Scientist: The target is a MafI family immunity protein from Actinomycetes: MEPDYFMWVAAELRELASRLRGRLSDSAERLVEEYVSVNELGLALESLVDALAEAEQPVSADERATMLALANPMGLQDEVTRALAFCPLP

The starting nanobody, numbered sequentially along its chain, is: QVQLQESGGGLVQAGGSLRLSCAASGTTISSYYMGWYRQAPGKERELVAGILPSGFAIYADSVKSRFTISRDNAKNTVYLQMNSLKPEDTAVYYCAASRATIFVPDYWGQGTQVTVSS

This is the structural model for those sequences.
Amino acid sequence: MEPDYFMWVAAELRELASRLRGRLSDSAERLVEEYVSVNELGLALESLVDALAEAEQPVSADERATMLALANPMGLQDEVTRALAFCPLP
Amino acid sequence: QVQLQESGGGLVQAGGSLRLSCAASGTTISSYYMGWYRQAPGKERELVAGILPSGFAIYADSVKSRFTISRDNAKNTVYLQMNSLKPEDTAVYYCAASRATIFVPDYWGQGTQVTVSS
Repeated sequence: MEPDYFMWVAAELRELASRLRGRLSDSAERLVEEYVSVNELGLALESLVDALAEAEQPVSADERATMLALANPMGLQDEVTRALAFCPLP
Repeated sequence: QVQLQESGGGLVQAGGSLRLSCAASGTTISSYYMGWYRQAPGKERELVAGILPSGFAIYADSVKSRFTISRDNAKNTVYLQMNSLKPEDTAVYYCAASRATIFVPDYWGQGTQVTVSS
């Protein structure tokens, strides 16, 4: 199970980035994918939420739950929570 | 009220195959993270397979290449195809659903028994 956990997280990040395509700039999308491709999953998640926060993009309750679930095992819960405070609900 | 109902369990000889189904009601599962867990007697419930809304799937190492998870959104149903079954696969199998991650499911089915005899 342990090796498949990181593959699942990478897949979740890619799926999340795809869902957010209209809310992320092209450069933000490329940066997230670059970090995922080199297994820097924490940096990928931070880059994704920072981009949303900088643009004050809406983020749904389900999307927040996914981001926080991904953040917890990587120790990024505070960082993600802080970024999401700038994002309105849809 | 999301409800999950498993079916397709039973007794099978080692080397045999079974297909489990998980019918969902109370919601459409197309955007859910879906998975199958199992629990053998005296052991903790463990994730066997998970599937993203996009169709990406993961598997426990012990079942990789033998089990296949799939979903049919039109039928609101998730499947677990189990091939080359071993006695070690004997367990109650549970369907699970989550809005956020399959590692922390929101909903569970009642379970279906799978027994693999030697």

Colleague: Every structure and binding outcome here is computed, not measured.

Scientist: What do the binder mutations Gly50 to Asn and Ile58 to Thr do in CDR2?

Colleague: Gly50 grazes target Trp8, and Ile58 rests against it. The pair is predicted to strengthen binding and becomes the running best. In a shifted pose, Asn50, Thr58 and framework Leu47 meet Trp8, Thr58 reaches target Met7, and binder Ile102 gains a backbone hydrogen bond to target Glu12. These gains may outweigh the losses, including binder Lys64's salt bridge to target Asp4.

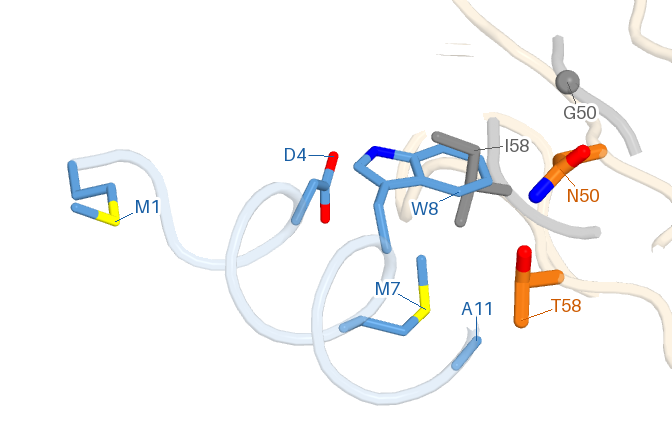
Gly50 to Asn and Ile58 to Thr near target Met7 and Trp8, with old side chains gray, new ones orange and target residues blue. Here and below, any dashes link polar atoms that lie close in one sampled model; the text goes by what most predictions agree on, which may be fewer bonds.

Scientist: What about Tyr33 to Asn in CDR1 with Leu52 to Gly in CDR2?

Colleague: Tyr33 lies against target Glu12, and Leu52 against target Ala11 and Glu15. This candidate is predicted to weaken binding greatly. No reliable pose emerges, perhaps because both smaller residues leave that helix uncovered.

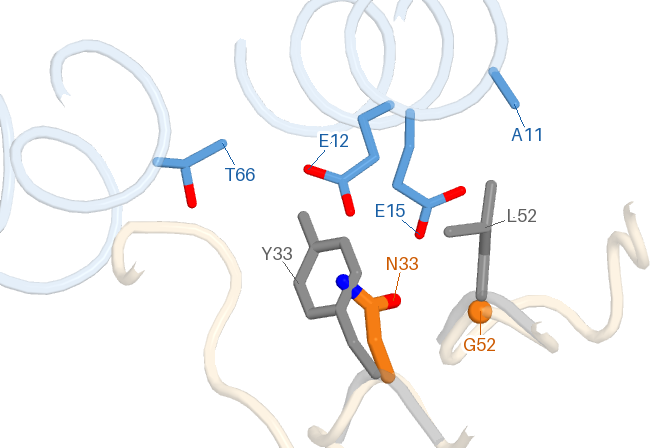
Tyr33 to Asn and Leu52 to Gly, overlaid on the earlier pose, near target Ala11, Glu12 and Glu15.

Scientist: And Tyr33 to Phe with Arg99 to Thr?

Colleague: Tyr33 contacts target Glu12, while Arg99 in CDR3 forms a salt bridge with target Asp62. Binding is predicted to weaken sharply, with no dependable pose. Losing the tyrosine hydroxyl may matter, but the two effects cannot be separated.

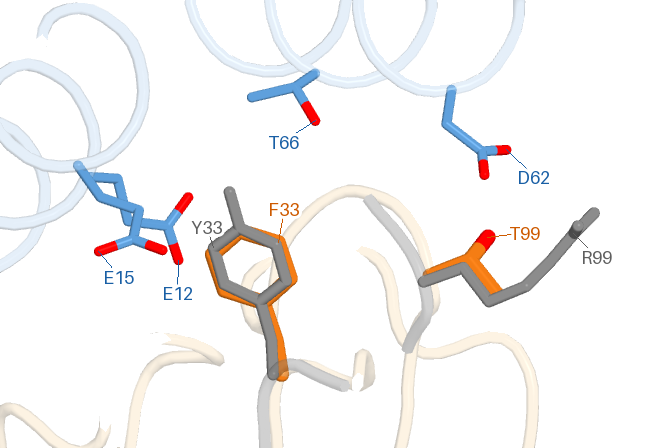
Tyr33 to Phe and Arg99 to Thr near target Glu12 and Asp62.

Scientist: How do Leu52 to Arg, Tyr59 to Leu and Arg99 to Lys fare?

Colleague: Leu52 covers target Ala11 and Glu15, Tyr59 skims target Met7 and Trp8, and Arg99 pairs with target Asp62. Together the mutations are predicted to weaken binding severely. The pose is uncertain, though arginine may suit the nonpolar spot at Ala11 poorly.

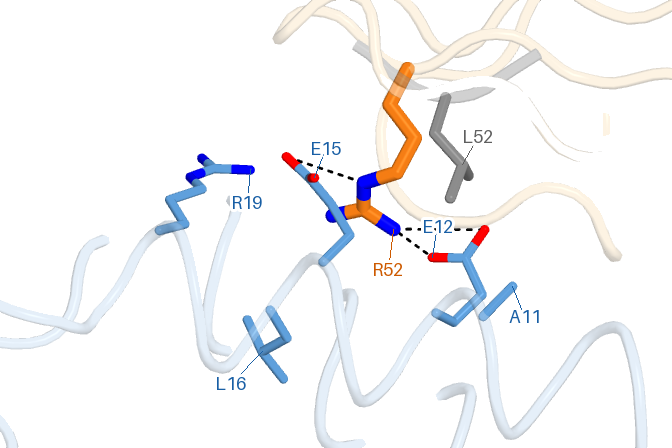
Leu52 to Arg near target Ala11, Glu12 and Glu15.

Scientist: What if Tyr33 to Phe accompanies Phe103 to Tyr?

Colleague: Tyr33 meets target Glu12, and Phe103 in CDR3 sits among target Trp8, Val9, Glu12 and Leu70. Predicted binding weakens greatly, without a trustworthy pose. One mutation may remove a useful hydroxyl while the other puts one in largely hydrophobic surroundings.

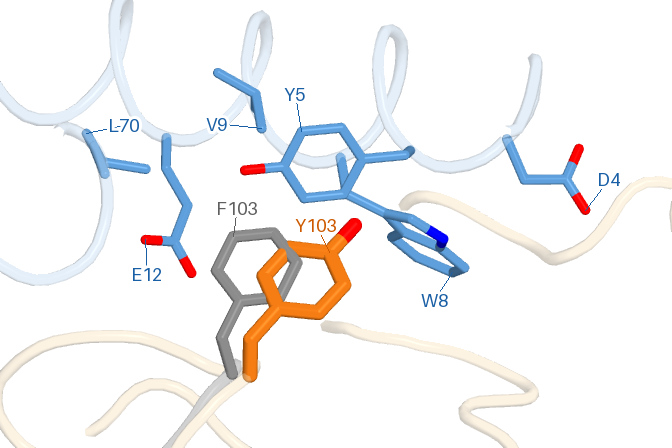
Phe103 to Tyr, overlaid on the earlier pose, near target Trp8, Val9 and Leu70.

Scientist: Take Thr58 to Trp, Ile102 to Arg and Phe103 to Trp.

Colleague: Thr58 touches target Met7 and Trp8, Ile102 has its backbone bond to target Glu12, and Phe103 occupies the patch around target Val9. The trio is predicted to weaken binding substantially. No convincing pose results, and three larger side chains may simply not fit.

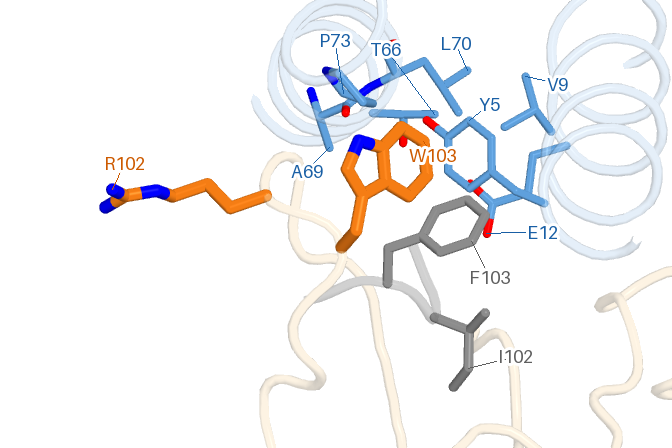
Ile102 to Arg and Phe103 to Trp, overlaid on the earlier pose, near target Val9, Glu12 and Leu70.

Scientist: What comes of Leu52 to Phe with Ala57 to Thr?

Colleague: Leu52 contacts target Ala11 and Glu15, while Ala57 has no steady partner. This candidate is predicted to strengthen binding, and both mutations carry forward. Phe52 adds target Glu12, binder Thr58 reaches Ala11, and binder Ile102 regains target Trp8. The broader ring plausibly covers the helix better, though Thr57 could contribute indirectly.

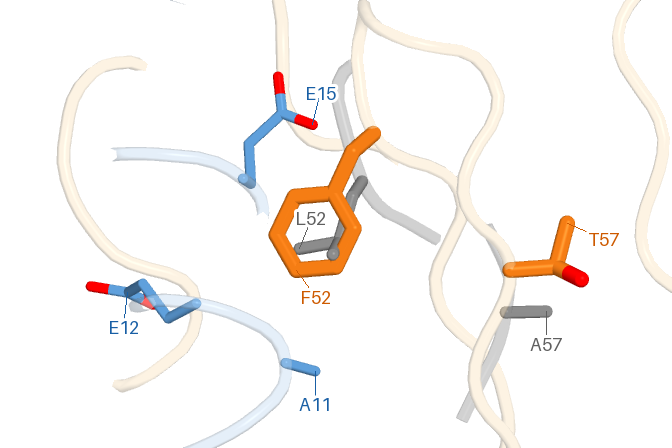
Leu52 to Phe and Ala57 to Thr near target Ala11, Glu12 and Glu15.

Scientist: And Ile29 to Val with Phe56 to Leu?

Colleague: Ile29 in CDR1 makes no lasting contact, and Phe56 in CDR2 brushes target Glu15. Binding is predicted to strengthen, making this the running best. Val29 also lacks a steady partner, and Leu56 only grazes target Ala11, Arg14 and Glu15, so the contacts do not explain the gain.

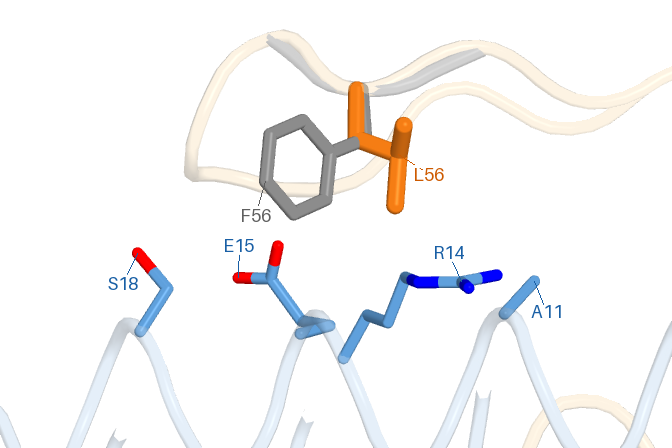
Phe56 to Leu near target Ala11, Arg14 and Glu15.

Scientist: How about Phe52 to Tyr and Pro53 to Tyr?

Colleague: Phe52 spans target Ala11, Glu12 and Glu15, and Pro53 leans on Glu15. The pair is predicted to weaken binding greatly. Tyr52 keeps those contacts, but Tyr53 meets target Arg19 instead, and binder Asp61 loses a backbone hydrogen bond to target Asp4. Proline may be holding CDR2 in shape.

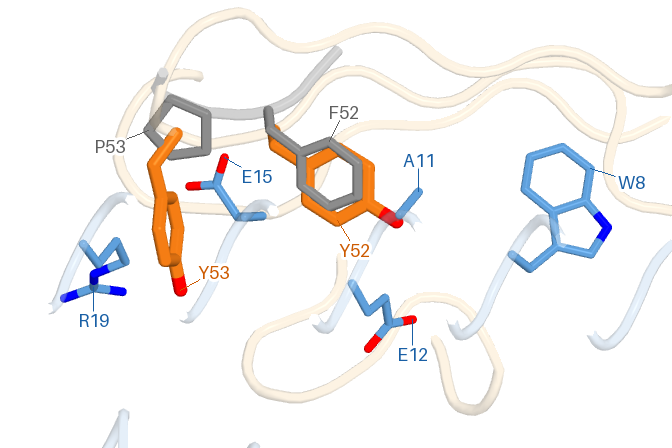
Phe52 to Tyr and Pro53 to Tyr near target Glu15 and Arg19.

Scientist: What do Tyr33 to Arg and Leu56 to Ile give?

Colleague: Tyr33 now rests on target Glu12 and Glu15, while Leu56 lightly touches target Ala11, Arg14 and Glu15. A large weakening of binding is predicted, with no settled pose. A complementary charge may be no substitute for the ring, although Ile56 could share the blame.

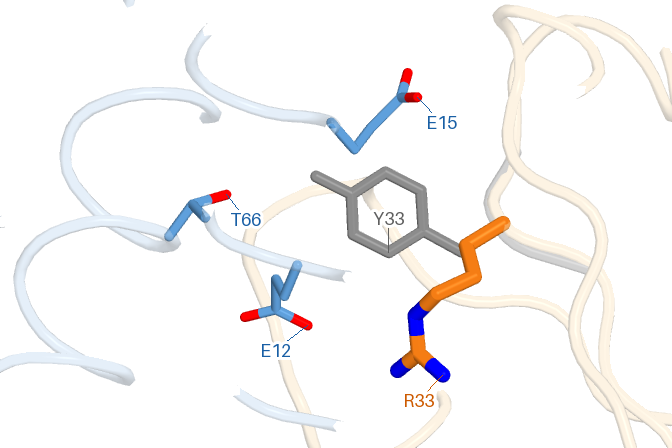
Tyr33 to Arg, overlaid on the earlier pose, near target Glu12 and Glu15.

Scientist: And Ser54 to Tyr with Arg99 to Trp?

Colleague: Ser54 makes backbone and side-chain hydrogen bonds to target Glu15, and Arg99 bridges to target Asp62. These mutations are predicted to weaken binding sharply. The binder cannot be placed reliably, possibly because tyrosine is too long to reproduce serine's close bonds.

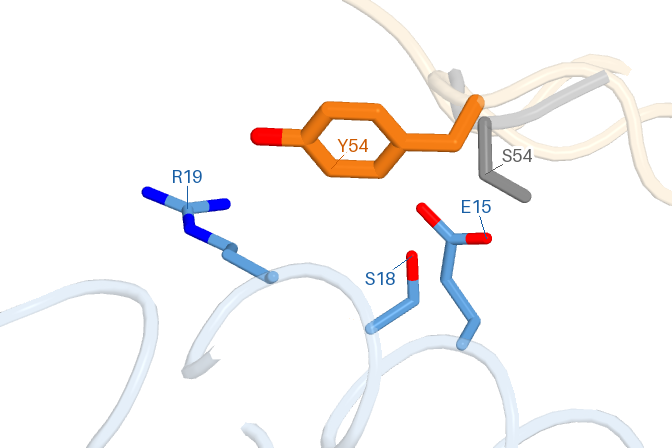
Ser54 to Tyr, overlaid on the earlier pose, near target Glu15, Ser18 and Arg19.

Scientist: What about Tyr59 to Phe, Arg99 to Leu and Ala100 to His?

Colleague: Tyr59 skims target Met7 and Trp8, and Arg99 pairs with target Asp62. Ala100 touches target Ala65 and has a backbone hydrogen bond to target Thr66. The combination is predicted to strengthen binding and becomes the running best. Phe59 keeps its light contacts and Leu99 merely brushes Thr66, but His100 fits against Asp62, Ala65 and Thr66, hydrogen bonding to Thr66. Binder Ile102 also settles against target Glu12. The wider packing may more than repay the lost salt bridge.

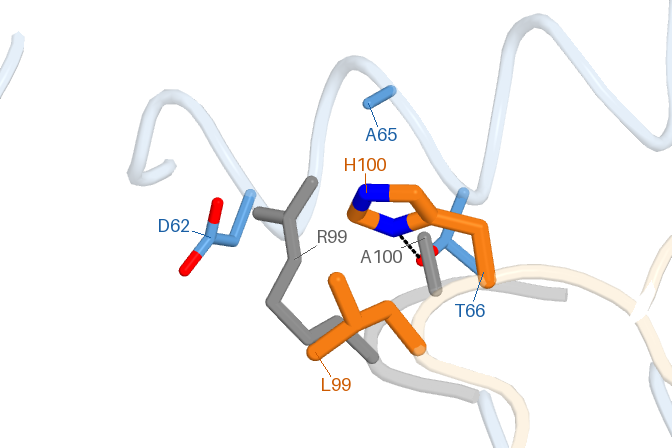
Arg99 to Leu and Ala100 to His near target Asp62, Ala65 and Thr66.

Scientist: How do Phe52 to Trp and Phe59 to Pro fare?

Colleague: Phe52 covers target Ala11, Glu12 and Glu15, and Phe59 grazes target Met7 and Trp8. Binding is predicted to weaken considerably. Both replacements keep those partners, but binder Tyr33 loses Glu15 and binder Thr58 loses Met7 and Ala11. The bigger ring or proline's constrained backbone may displace them.

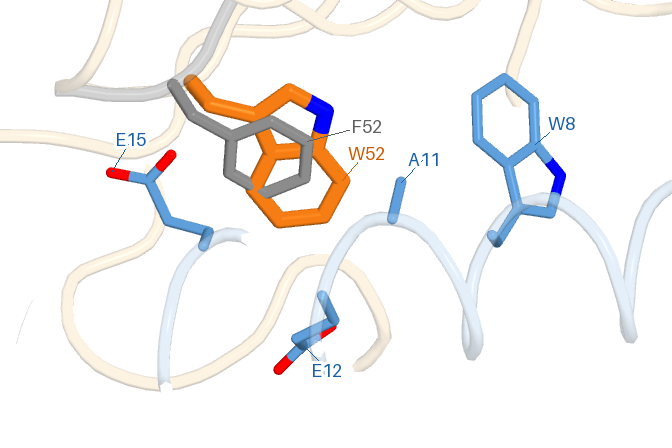
Phe52 to Trp near target Ala11, Glu12 and Glu15.

Scientist: Take Phe59 to Trp with Phe103 to Ala.

Colleague: Phe59 brushes target Met7 and Trp8, while Phe103 now nestles against target Tyr5, Trp8 and Val9. This candidate is predicted to weaken binding greatly. Trp59 stays peripheral, Ala103 only grazes target Glu12, and binder Thr58 loses Met7. Vacating the hydrophobic patch is the likeliest cause.

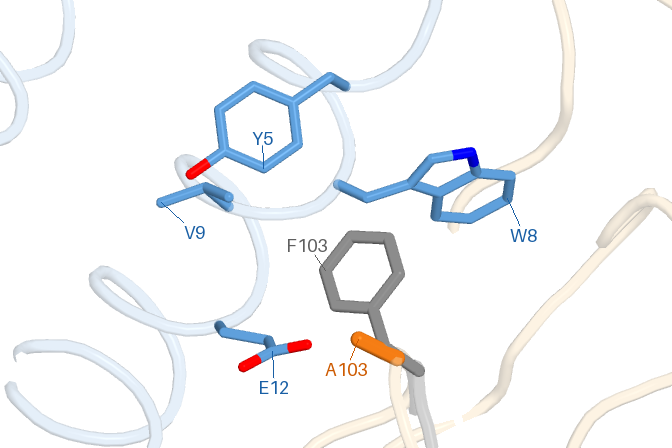
Phe103 to Ala near target Tyr5, Trp8 and Val9.

Scientist: And Phe59 to Tyr, His100 to Gly and Val104 to Leu?

Colleague: Phe59 skims target Met7 and Trp8, His100 covers target Asp62, Ala65 and Thr66, and Val104 has no steady contact. Predicted binding weakens steeply. Tyr59 and Leu104 behave like their predecessors, but Gly100 offers only a backbone hydrogen bond to Thr66. Binder Pro53 and Ile102 also lose packing against target Glu15 and Glu12, respectively. Removing the histidine ring probably costs most.

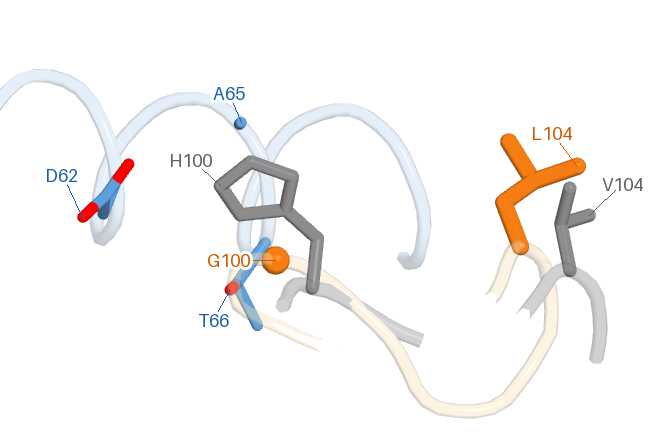
His100 to Gly and Val104 to Leu with target Asp62, Ala65 and Thr66.

Scientist: What comes of Tyr33 to His with Leu99 to Asn?

Colleague: Tyr33 lies across target Glu12 and Glu15, and Leu99 just reaches target Thr66. The pair is predicted to weaken binding severely, leaving no credible pose. Every candidate replacing Tyr33 fares poorly, which suggests tyrosine matters, though none changes it alone.

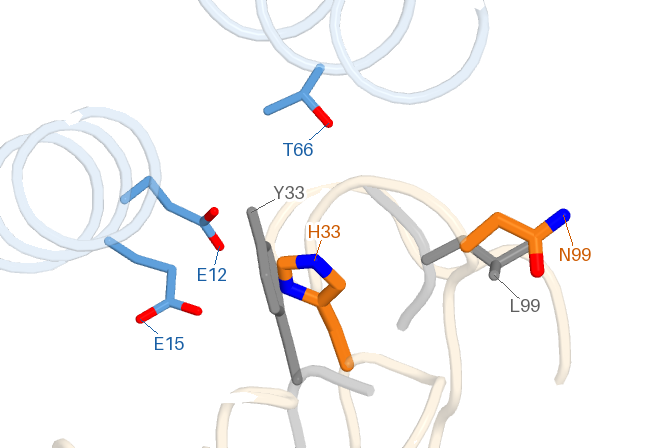
Tyr33 to His and Leu99 to Asn near target Glu12, Glu15 and Thr66.

Scientist: What about Phe52 to Leu and Thr58 to Leu?

Colleague: Phe52 contacts target Ala11, Glu12 and Glu15, and Thr58 contacts target Met7, Trp8 and Ala11. Binding is predicted to weaken greatly, and the pose is unresolved. Earlier designs accommodate Leu52, so a poor fit of Leu58 may compound the loss of the ring.

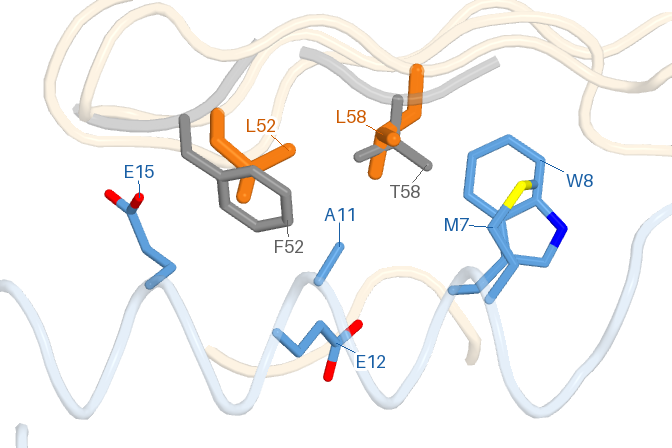
Phe52 to Leu and Thr58 to Leu near target Met7, Trp8, Ala11 and Glu15.

Scientist: Which design is best overall?

Colleague: It combines Ile29 to Val, Gly50 to Asn, Leu52 to Phe, Phe56 to Leu, Ala57 to Thr, Ile58 to Thr, Tyr59 to Phe, Arg99 to Leu and Ala100 to His. Predicted to bind far more strongly than the start, it reads: QVQLQESGGGLVQAGGSLRLSCAASGTTVSSYYMGWYRQAPGKERELVANIFPSGLTTFADSVKSRFTISRDNAKNTVYLQMNSLKPEDTAVYYCAASLHTIFVPDYWGQGTQVTVSS

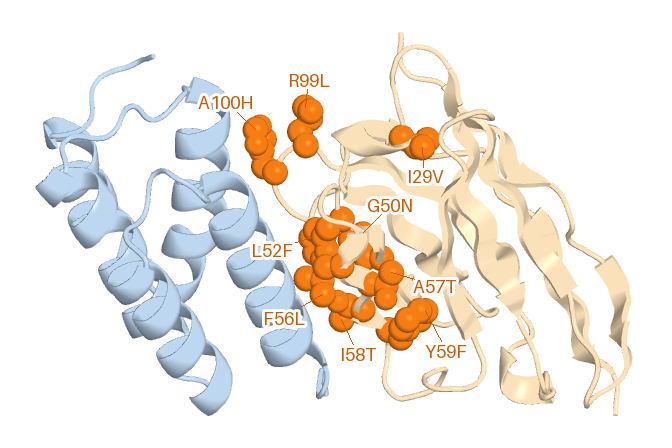
The final complex, with the target pale blue, the binder pale orange and side chains that differ from the start as orange spheres.

Scientist: What does this target want from a binder?

Colleague: The predictions favor close coverage of the target helix bearing Trp8, Ala11, Glu12 and Glu15. On the binder, that means aromatic Tyr33 and Phe52 against the glutamates, rigid Pro53 and small, hydrogen-bonding Ser54 at Glu15, and compact Thr58 beside target Met7 and Trp8. In CDR3, they favor hydrophobic Ile102 and Phe103 around Trp8, with Thr101 and Ile102 hydrogen bonding to Glu12. His100 supplies a polar ring against target Asp62, Ala65 and Thr66, where a salt bridge appears dispensable.

They disfavor replacing binder Tyr33 or Phe103, stripping the side chain from 52 or 100, going larger than phenylalanine at 52, and putting bulky rings at 53, 54 or 58. Because the mutations always come in groups, each single-position preference remains an inference.